Student: The target is a bacterial glyoxalase, with this sequence: MGFEGWKALKTGARSVTDQCQDALPRPVLSSTSAQLFVADIGASCDFFAAKLGFTVDFVYGDPPFYGQVIRDKARLGLRMVCEPVFVGDIRKREHLLSASITVDTADEIKQLFLSFQAKGVPFHQALRKEPWGARNFIVLDPDGNLILFAGPAD

The starting design is a 65-residue minibinder: GRSYEPEEGEKEVFEEMVEFAKEKGELDQHLANLKANPDKLQAVIDYLEENGSRILAEVRRRLAQ

In silico complex, binder last:
Amino acid sequence: MGFEGWKALKTGARSVTDQCQDALPRPVLSSTSAQLFVADIGASCDFFAAKLGFTVDFVYGDPPFYGQVIRDKARLGLRMVCEPVFVGDIRKREHLLSASITVDTADEIKQLFLSFQAKGVPFHQALRKEPWGARNFIVLDPDGNLILFAGPAD
Amino acid sequence: GRSYEPEEGEKEVFEEMVEFAKEKGELDQHLANLKANPDKLQAVIDYLEENGSRILAEVRRRLAQ
């Protein structure tokens, strides 16, 4: 039985009784998200909403100590901390990213950069082109978190 | 402050972003944002001059307003 016969056998065997399929798929991991350490949940929510166009999904606690912001498929957790988590200037010196967010096209990353620039967003790194053609920039949030936004090559 | 010295990858998008902003009708806004950091604006102008970029004339016209 050649490759073509195998394909025909699979199709023929299943088409009439496809409702009898019993096998369950293995669990699928549906998403992931970064957590940002912040001094003030409200201030962070304001920054991500007003400057970066996120929506506040929820805030938890009274007073607040956790929250989540969403834009499209991007999700970021915000965790309140009462003291510095990182030693000195290590985040800036070592370019320690707290999150990496991608967009699908070169036009989108350029458009996103212009929109953030128009809002007065602070940049740790302005838009640049990498040797392999990808374009990226790094946003600096109020707490010093570094957030990479990346788009593909043309 | 210290002089701004763009990395090569940053220079590679200077003209591209000016052209893109013009195509989107946002060139005035883009230039206004660059004015917030005069060293960055000057670096963009210097790059356009060094490379003989045709869009430089329009950039200068808009900045003169």

What site does it cover?

Tutor: A hydrophobic patch around target L114 and L127, bordered by polar Q117 and positively charged K110, R128, K129 and R135. Residues numbered above 100 belong to the target, and the rest to the binder. All structures and outcomes here are computed rather than measured, so real binding may differ. Each trial mutates the best design so far, called the template.

Student: Trial 1 makes E7→T, E10→Y and E12→Q. Loop residue E7 pairs with R128, while in helix 1, E10 grazes A126 to R128 and E12 grazes K129. Is predicted affinity enhanced over the start?

Tutor: No, greatly diminished, with no reliable pose. Removing three negative charges beside a positive surface may be responsible.

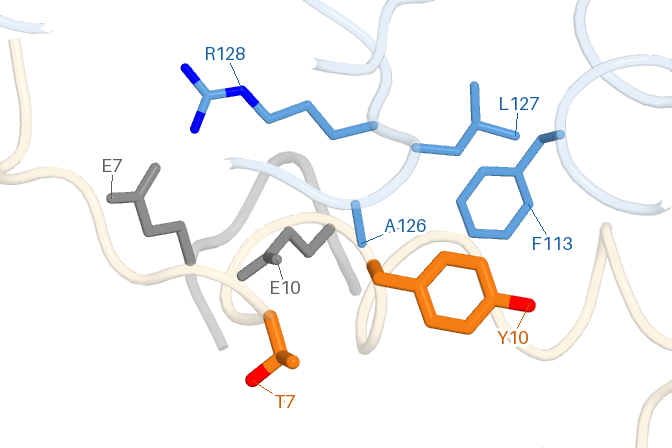
E10→Y and E7→T near A126, L127 and R128, with old side chains gray, new ones orange and target residues blue. Only one of the repeated predictions is pictured each time, with dashes for its possible hydrogen bonds; the text counts only contacts that most of the models share.

Student: Trial 2 makes G9→A, E10→A and F20→H in helix 1. G9 forms a backbone-to-backbone hydrogen bond with K129, and F20 rests against D107, K110, Q111 and L114. Does the variant gain or lose affinity?

Tutor: It loses much of its predicted affinity and cannot be placed confidently. Alanine might crowd the backbone contact, and histidine offers less hydrophobic surface than phenylalanine.

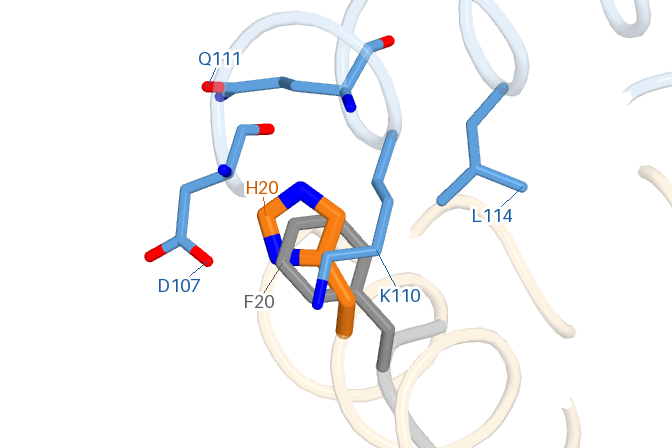
F20→H, overlaid on the template pose, near D107, K110, Q111 and L114.

Student: Trial 3 makes V13→M, H30→Y and A64→K. V13 in helix 1 touches L127, R128 and K129; H30 in helix 2 meets L114 and hydrogen-bonds to Q117; A64 in helix 4 lacks steady contact. Explain what happens to binding.

Tutor: Predicted binding improves, making this the template. M13 additionally reaches K110 and R135, Y30 lies against L114 and Q117, and binder E16 gains a salt bridge to K129, though Q29 leaves A118. Long, flexible methionine may fill the site better.

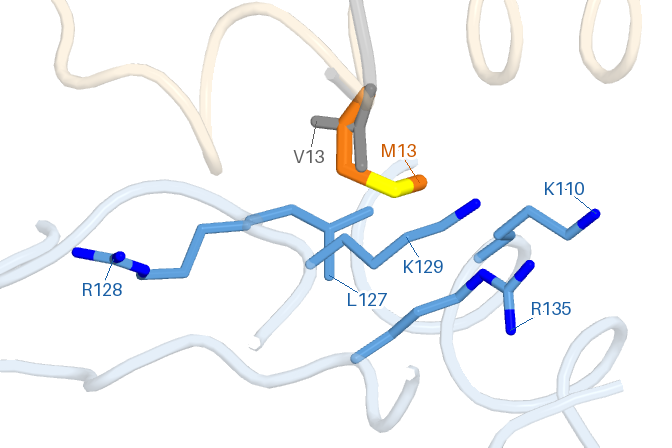
V13→M among K110, L127, R128, K129 and R135.

Student: Trial 4 makes S3→E, E7→D and N33→A. Loop residue S3 has no steady partner, E7 pairs with R128, and N33 in helix 2 touches Q117. Tighter or looser?

Tutor: Tighter in the prediction, so all three carry forward. D7 keeps the salt bridge, A33 still touches Q117, and E10 settles against R128. The shorter acid may suit the loop, but no mutation is isolated.

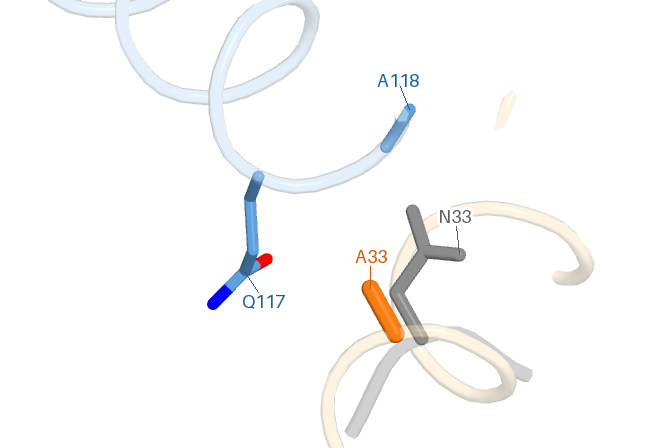
N33→A beside Q117 and A118.

Student: Trial 5 makes E12→S, E16→D and M17→H in helix 1. E12 grazes K129, E16 pairs with K110, K129 and R135, and M17 contacts K110, L114 and L127. Should these go into affinity maturation?

Tutor: No; they are predicted to undermine binding severely, leaving no dependable pose. Histidine may suit the hydrophobic patch poorly, and aspartate may lack reach.

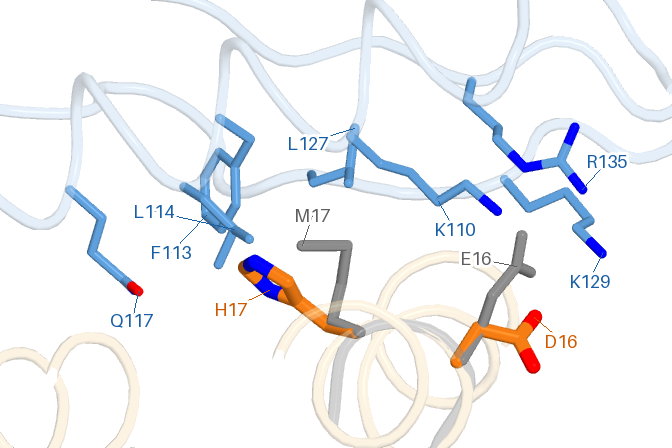
M17→H and E16→D, overlaid on the template pose, near K110, L114, L127 and R135.

Student: Trial 6 makes D7→A, A21→S and E26→K. D7 pairs with R128, A21 in helix 1 touches L114, and E26 in helix 2 skims Q111 and L114. Is affinity enhanced over the template?

Tutor: No, predicted affinity is sharply diminished, and placement is uncertain. Losing the salt bridge and adding positive charge could both weaken attraction to this site.

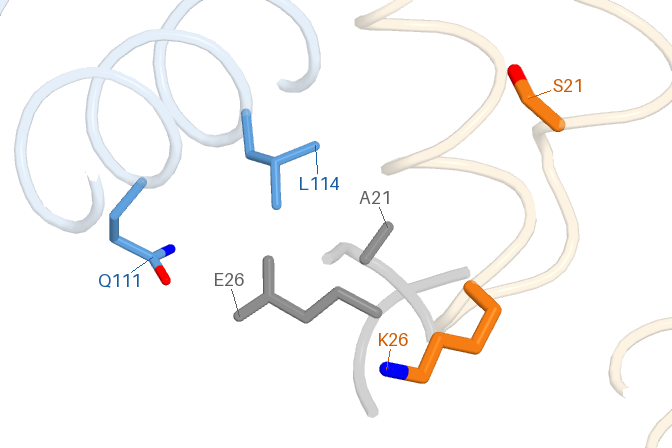
E26→K and A21→S, overlaid on the template pose, near Q111 and L114.

Student: Trial 7 makes M13→E, F20→S and L34→Y. M13 covers L127 and its neighbours, F20 lies on the target helix, and L34 in helix 2 brushes Q117. Is affinity gained or lost?

Tutor: Lost, by a large predicted margin, with no convincing pose. Turning two large hydrophobic residues polar probably removes important packing.

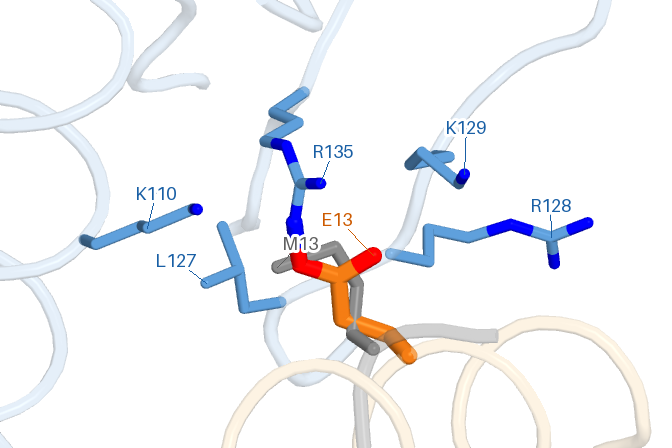
M13→E among K110, L127, R128, K129 and R135.

Student: Trial 8 makes A21→L, A33→L and L34→T. The alanines touch L114 and Q117 respectively, and L34 brushes Q117. What does that do to binding?

Tutor: It greatly impairs modelled binding. Both leucines keep those partners, but T34 loses contact, as do E10 with R128, F20 with L114 and Y30 with Q117. The added bulk may prop the surfaces apart.

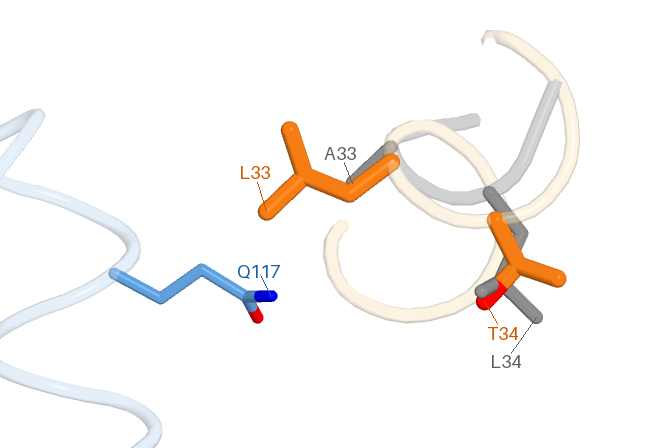
A33→L and L34→T near Q117, with the template overlaid on the new pose.

Student: Trial 9 makes A33→N, K40→E and A57→E. A33 touches Q117, while K40 in helix 3 and A57 in helix 4 lack steady contacts. Tighter or looser?

Tutor: Tighter, as computed, and this becomes the template. N33 hydrogen-bonds to Q117 and the L114 backbone and touches A118. E40 grazes Q117, and E10 bonds to the A126 backbone, although F20, A21 and Y30 lose their packing against L114. The hydrogen bonds may help, but trial 4 improves while removing N33, so the added negative charge could also matter.

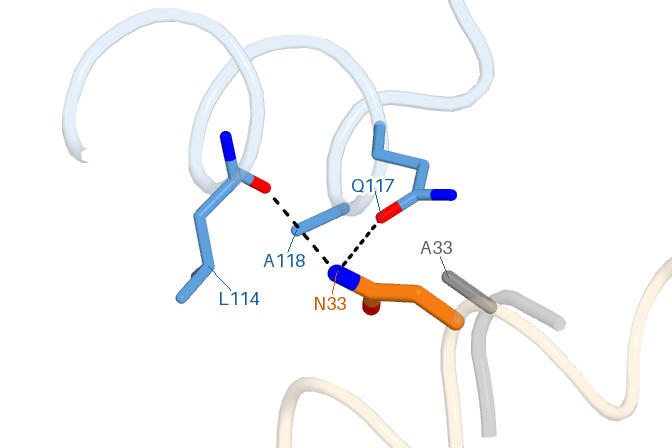
A33→N beside L114, Q117 and A118.

Student: Trial 10 makes E16→Y, F20→I and L34→V. E16 pairs with the positive cluster, F20 contacts D107, K110 and Q111, and L34 skims Q117. Do these belong in affinity maturation?

Tutor: No; expected binding is far weaker, with no trustworthy pose. Tyrosine cannot form the salt bridges, and branched isoleucine may fit worse than a flat ring.

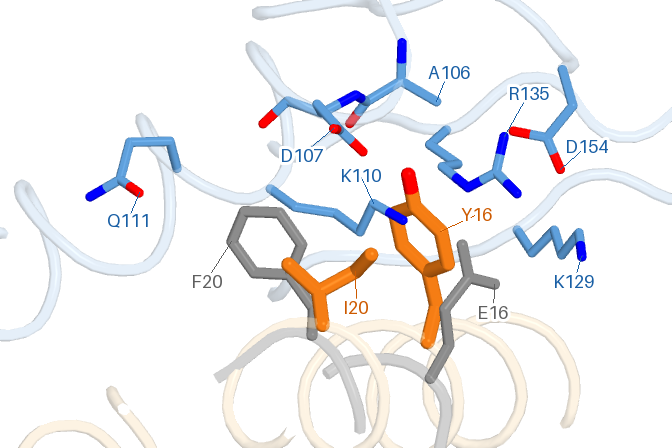
E16→Y and F20→I, overlaid on the template pose, near D107, K110, Q111 and R135.

Student: Trial 11 makes E10→W, Y30→T and N33→S. E10 contacts A126 and R128, while Y30 and N33 both meet Q117. Does the variant show enhanced affinity?

Tutor: No, predicted affinity is greatly diminished, and no clear pose emerges. Tryptophan may be too bulky, while the shorter residues may give up contact around Q117.

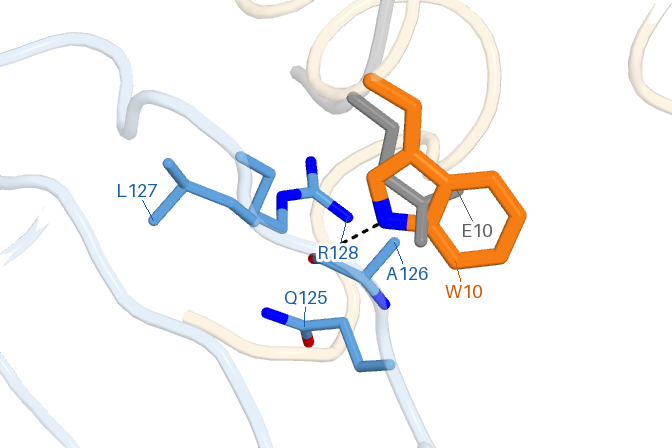
E10→W beside Q125, A126, L127 and R128.

Student: Trial 12 makes M13→V, K24→Q and K64→A. M13 sits between L127 and the positive cluster, K24 in helix 1 pairs with D107, and K64 has no steady partner. Tell me whether affinity rises or falls.

Tutor: It falls in the prediction. V13 misses K110 and R135, and Q24 loses the salt bridge. E16 releases K129, and E10 and N33 lose their bonds to the target backbone, despite renewed packing on L114. Together with trial 3, this suggests methionine's reach matters.

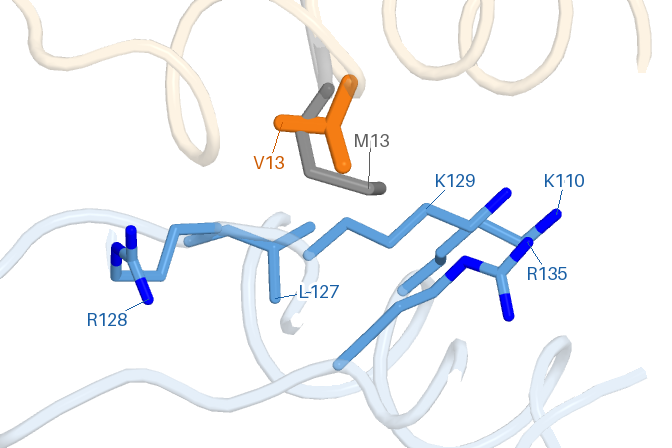
M13→V among K110, L127, R128, K129 and R135.

Student: Trial 13 makes G9→S, E10→A and M13→E. G9 and E10 bond to the backbones of K129 and A126, and M13 covers L127. Explain the effect on binding.

Tutor: Predicted binding is badly impaired, without a reliable pose. As in trial 7, E13 accompanies a large loss, perhaps because this spot presents the hydrocarbon stems of lysine and arginine more than their charged tips.

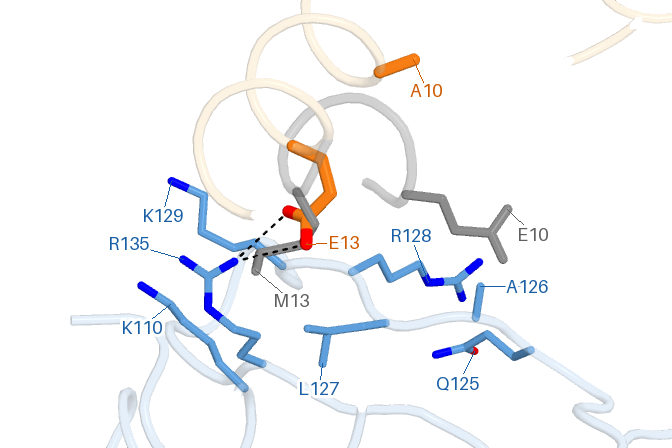
M13→E and E10→A near K110, A126, L127 and R128.

Student: Trial 14 makes E16→Q, F20→L and E40→T. E16 pairs with the positive cluster, F20 lies on the target helix, and E40 grazes Q117. Tighter or looser?

Tutor: Far looser, as modelled, and the binder sits differently. Q16 and L20 make no steady contact, while T40 hydrogen-bonds to Q117. Losing the charge, the ring or both probably dislodges helix 1.

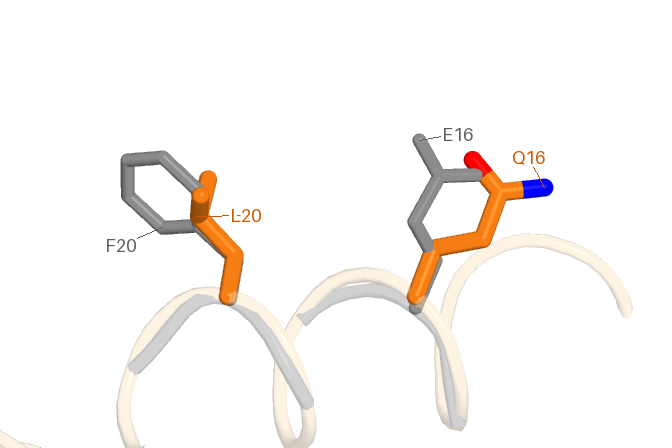
E16→Q and F20→L, with the template overlaid on the new pose.

Student: Trial 15 makes G9→I, E10→N and E26→N. G9 bonds to K129, E10 contacts A126 and R128, and E26 brushes L114. Should these enter affinity maturation?

Tutor: No; they are expected to weaken binding greatly. I9 presses against K129 and P131 without the backbone bond, and N10 keeps only R128. The pose shifts, separating D7 from R128 and N33 from L114 and A118. A side chain at position 9 probably blocks close approach.

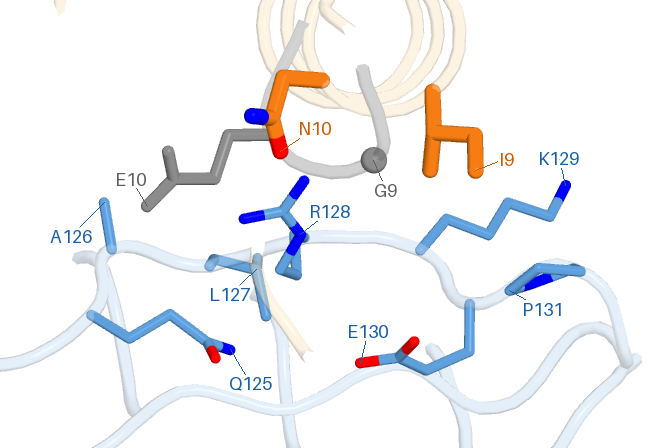
E10→N and G9→I near A126, R128, K129 and P131.

Student: Trial 16 makes E10→M, E12→D and K24→N. E10 contacts A126 and R128, E12 grazes K129, and K24 pairs with D107. Is affinity enhanced?

Tutor: No, predicted affinity is comparable, so the template stays. M10 lies against Q125 and R128, D12 meets K129, and Y30 regains L114. The A126 hydrogen bond and D107 salt bridge disappear, so they seem dispensable or offset by the new packing.

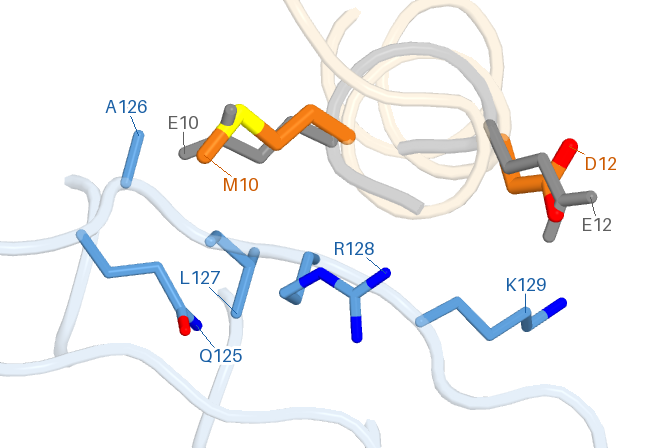
E10→M and E12→D near Q125, R128 and K129.

Student: Trial 17 makes E16→D, N33→S and E40→D. E16 pairs with K110, K129 and R135, N33 bonds to L114 and Q117, and E40 grazes Q117. Does the variant gain or lose affinity?

Tutor: It loses predicted affinity. D16 pairs only with K110, S33 touches Q117 without hydrogen bonds, and D40 loses contact, though packing on L114 returns. The shorter side chains apparently lack reach.

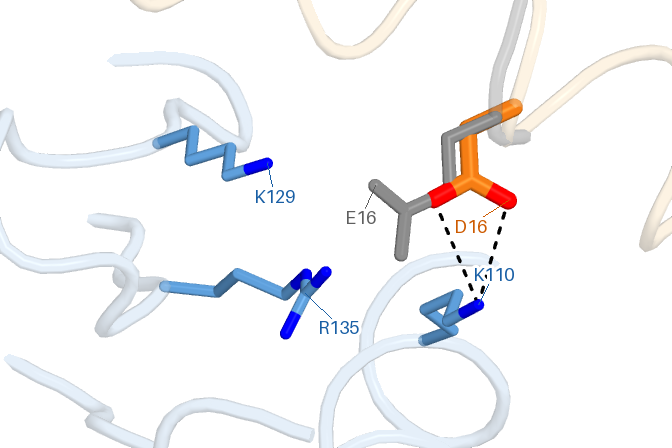
E16→D beside K110, K129 and R135.

Student: Which design is best overall?

Tutor: The trial 9 design, which has a confidently modelled interface and is predicted to bind far better than the start. It carries S3→E, E7→D, V13→M, H30→Y, K40→E, A57→E and A64→K: GREYEPDEGEKEMFEEMVEFAKEKGELDQYLANLKANPDELQAVIDYLEENGSRILEEVRRRLKQ

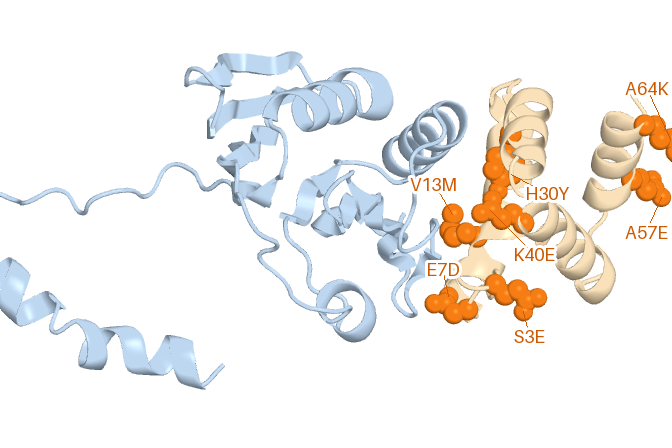
The final complex, with the target pale blue, the binder pale orange and side chains differing from the start as orange spheres.

Student: What does this target want from a binder?

Tutor: Because the mutations come in groups, individual preferences are inferred. The predictions favor an acid at binder position 7 for R128, glycine at 9 against the K129 backbone, and glutamate at 16, long enough to reach K110, K129 and R135. They favor flexible, hydrophobic methionines at 13 and 17 over L127, and phenylalanine at 20 along the target helix. Near L114 and Q117, they favor a small residue at 21, an aromatic at 30 and asparagine at 33, where alanine also serves. Positions 10, 12 and 24 tolerate some change.

They disfavor polar replacements at 13, 17 and 20, added bulk at 9 and 21, shortening or neutralizing E16, and stripping acids from the surface facing the target's positive cluster.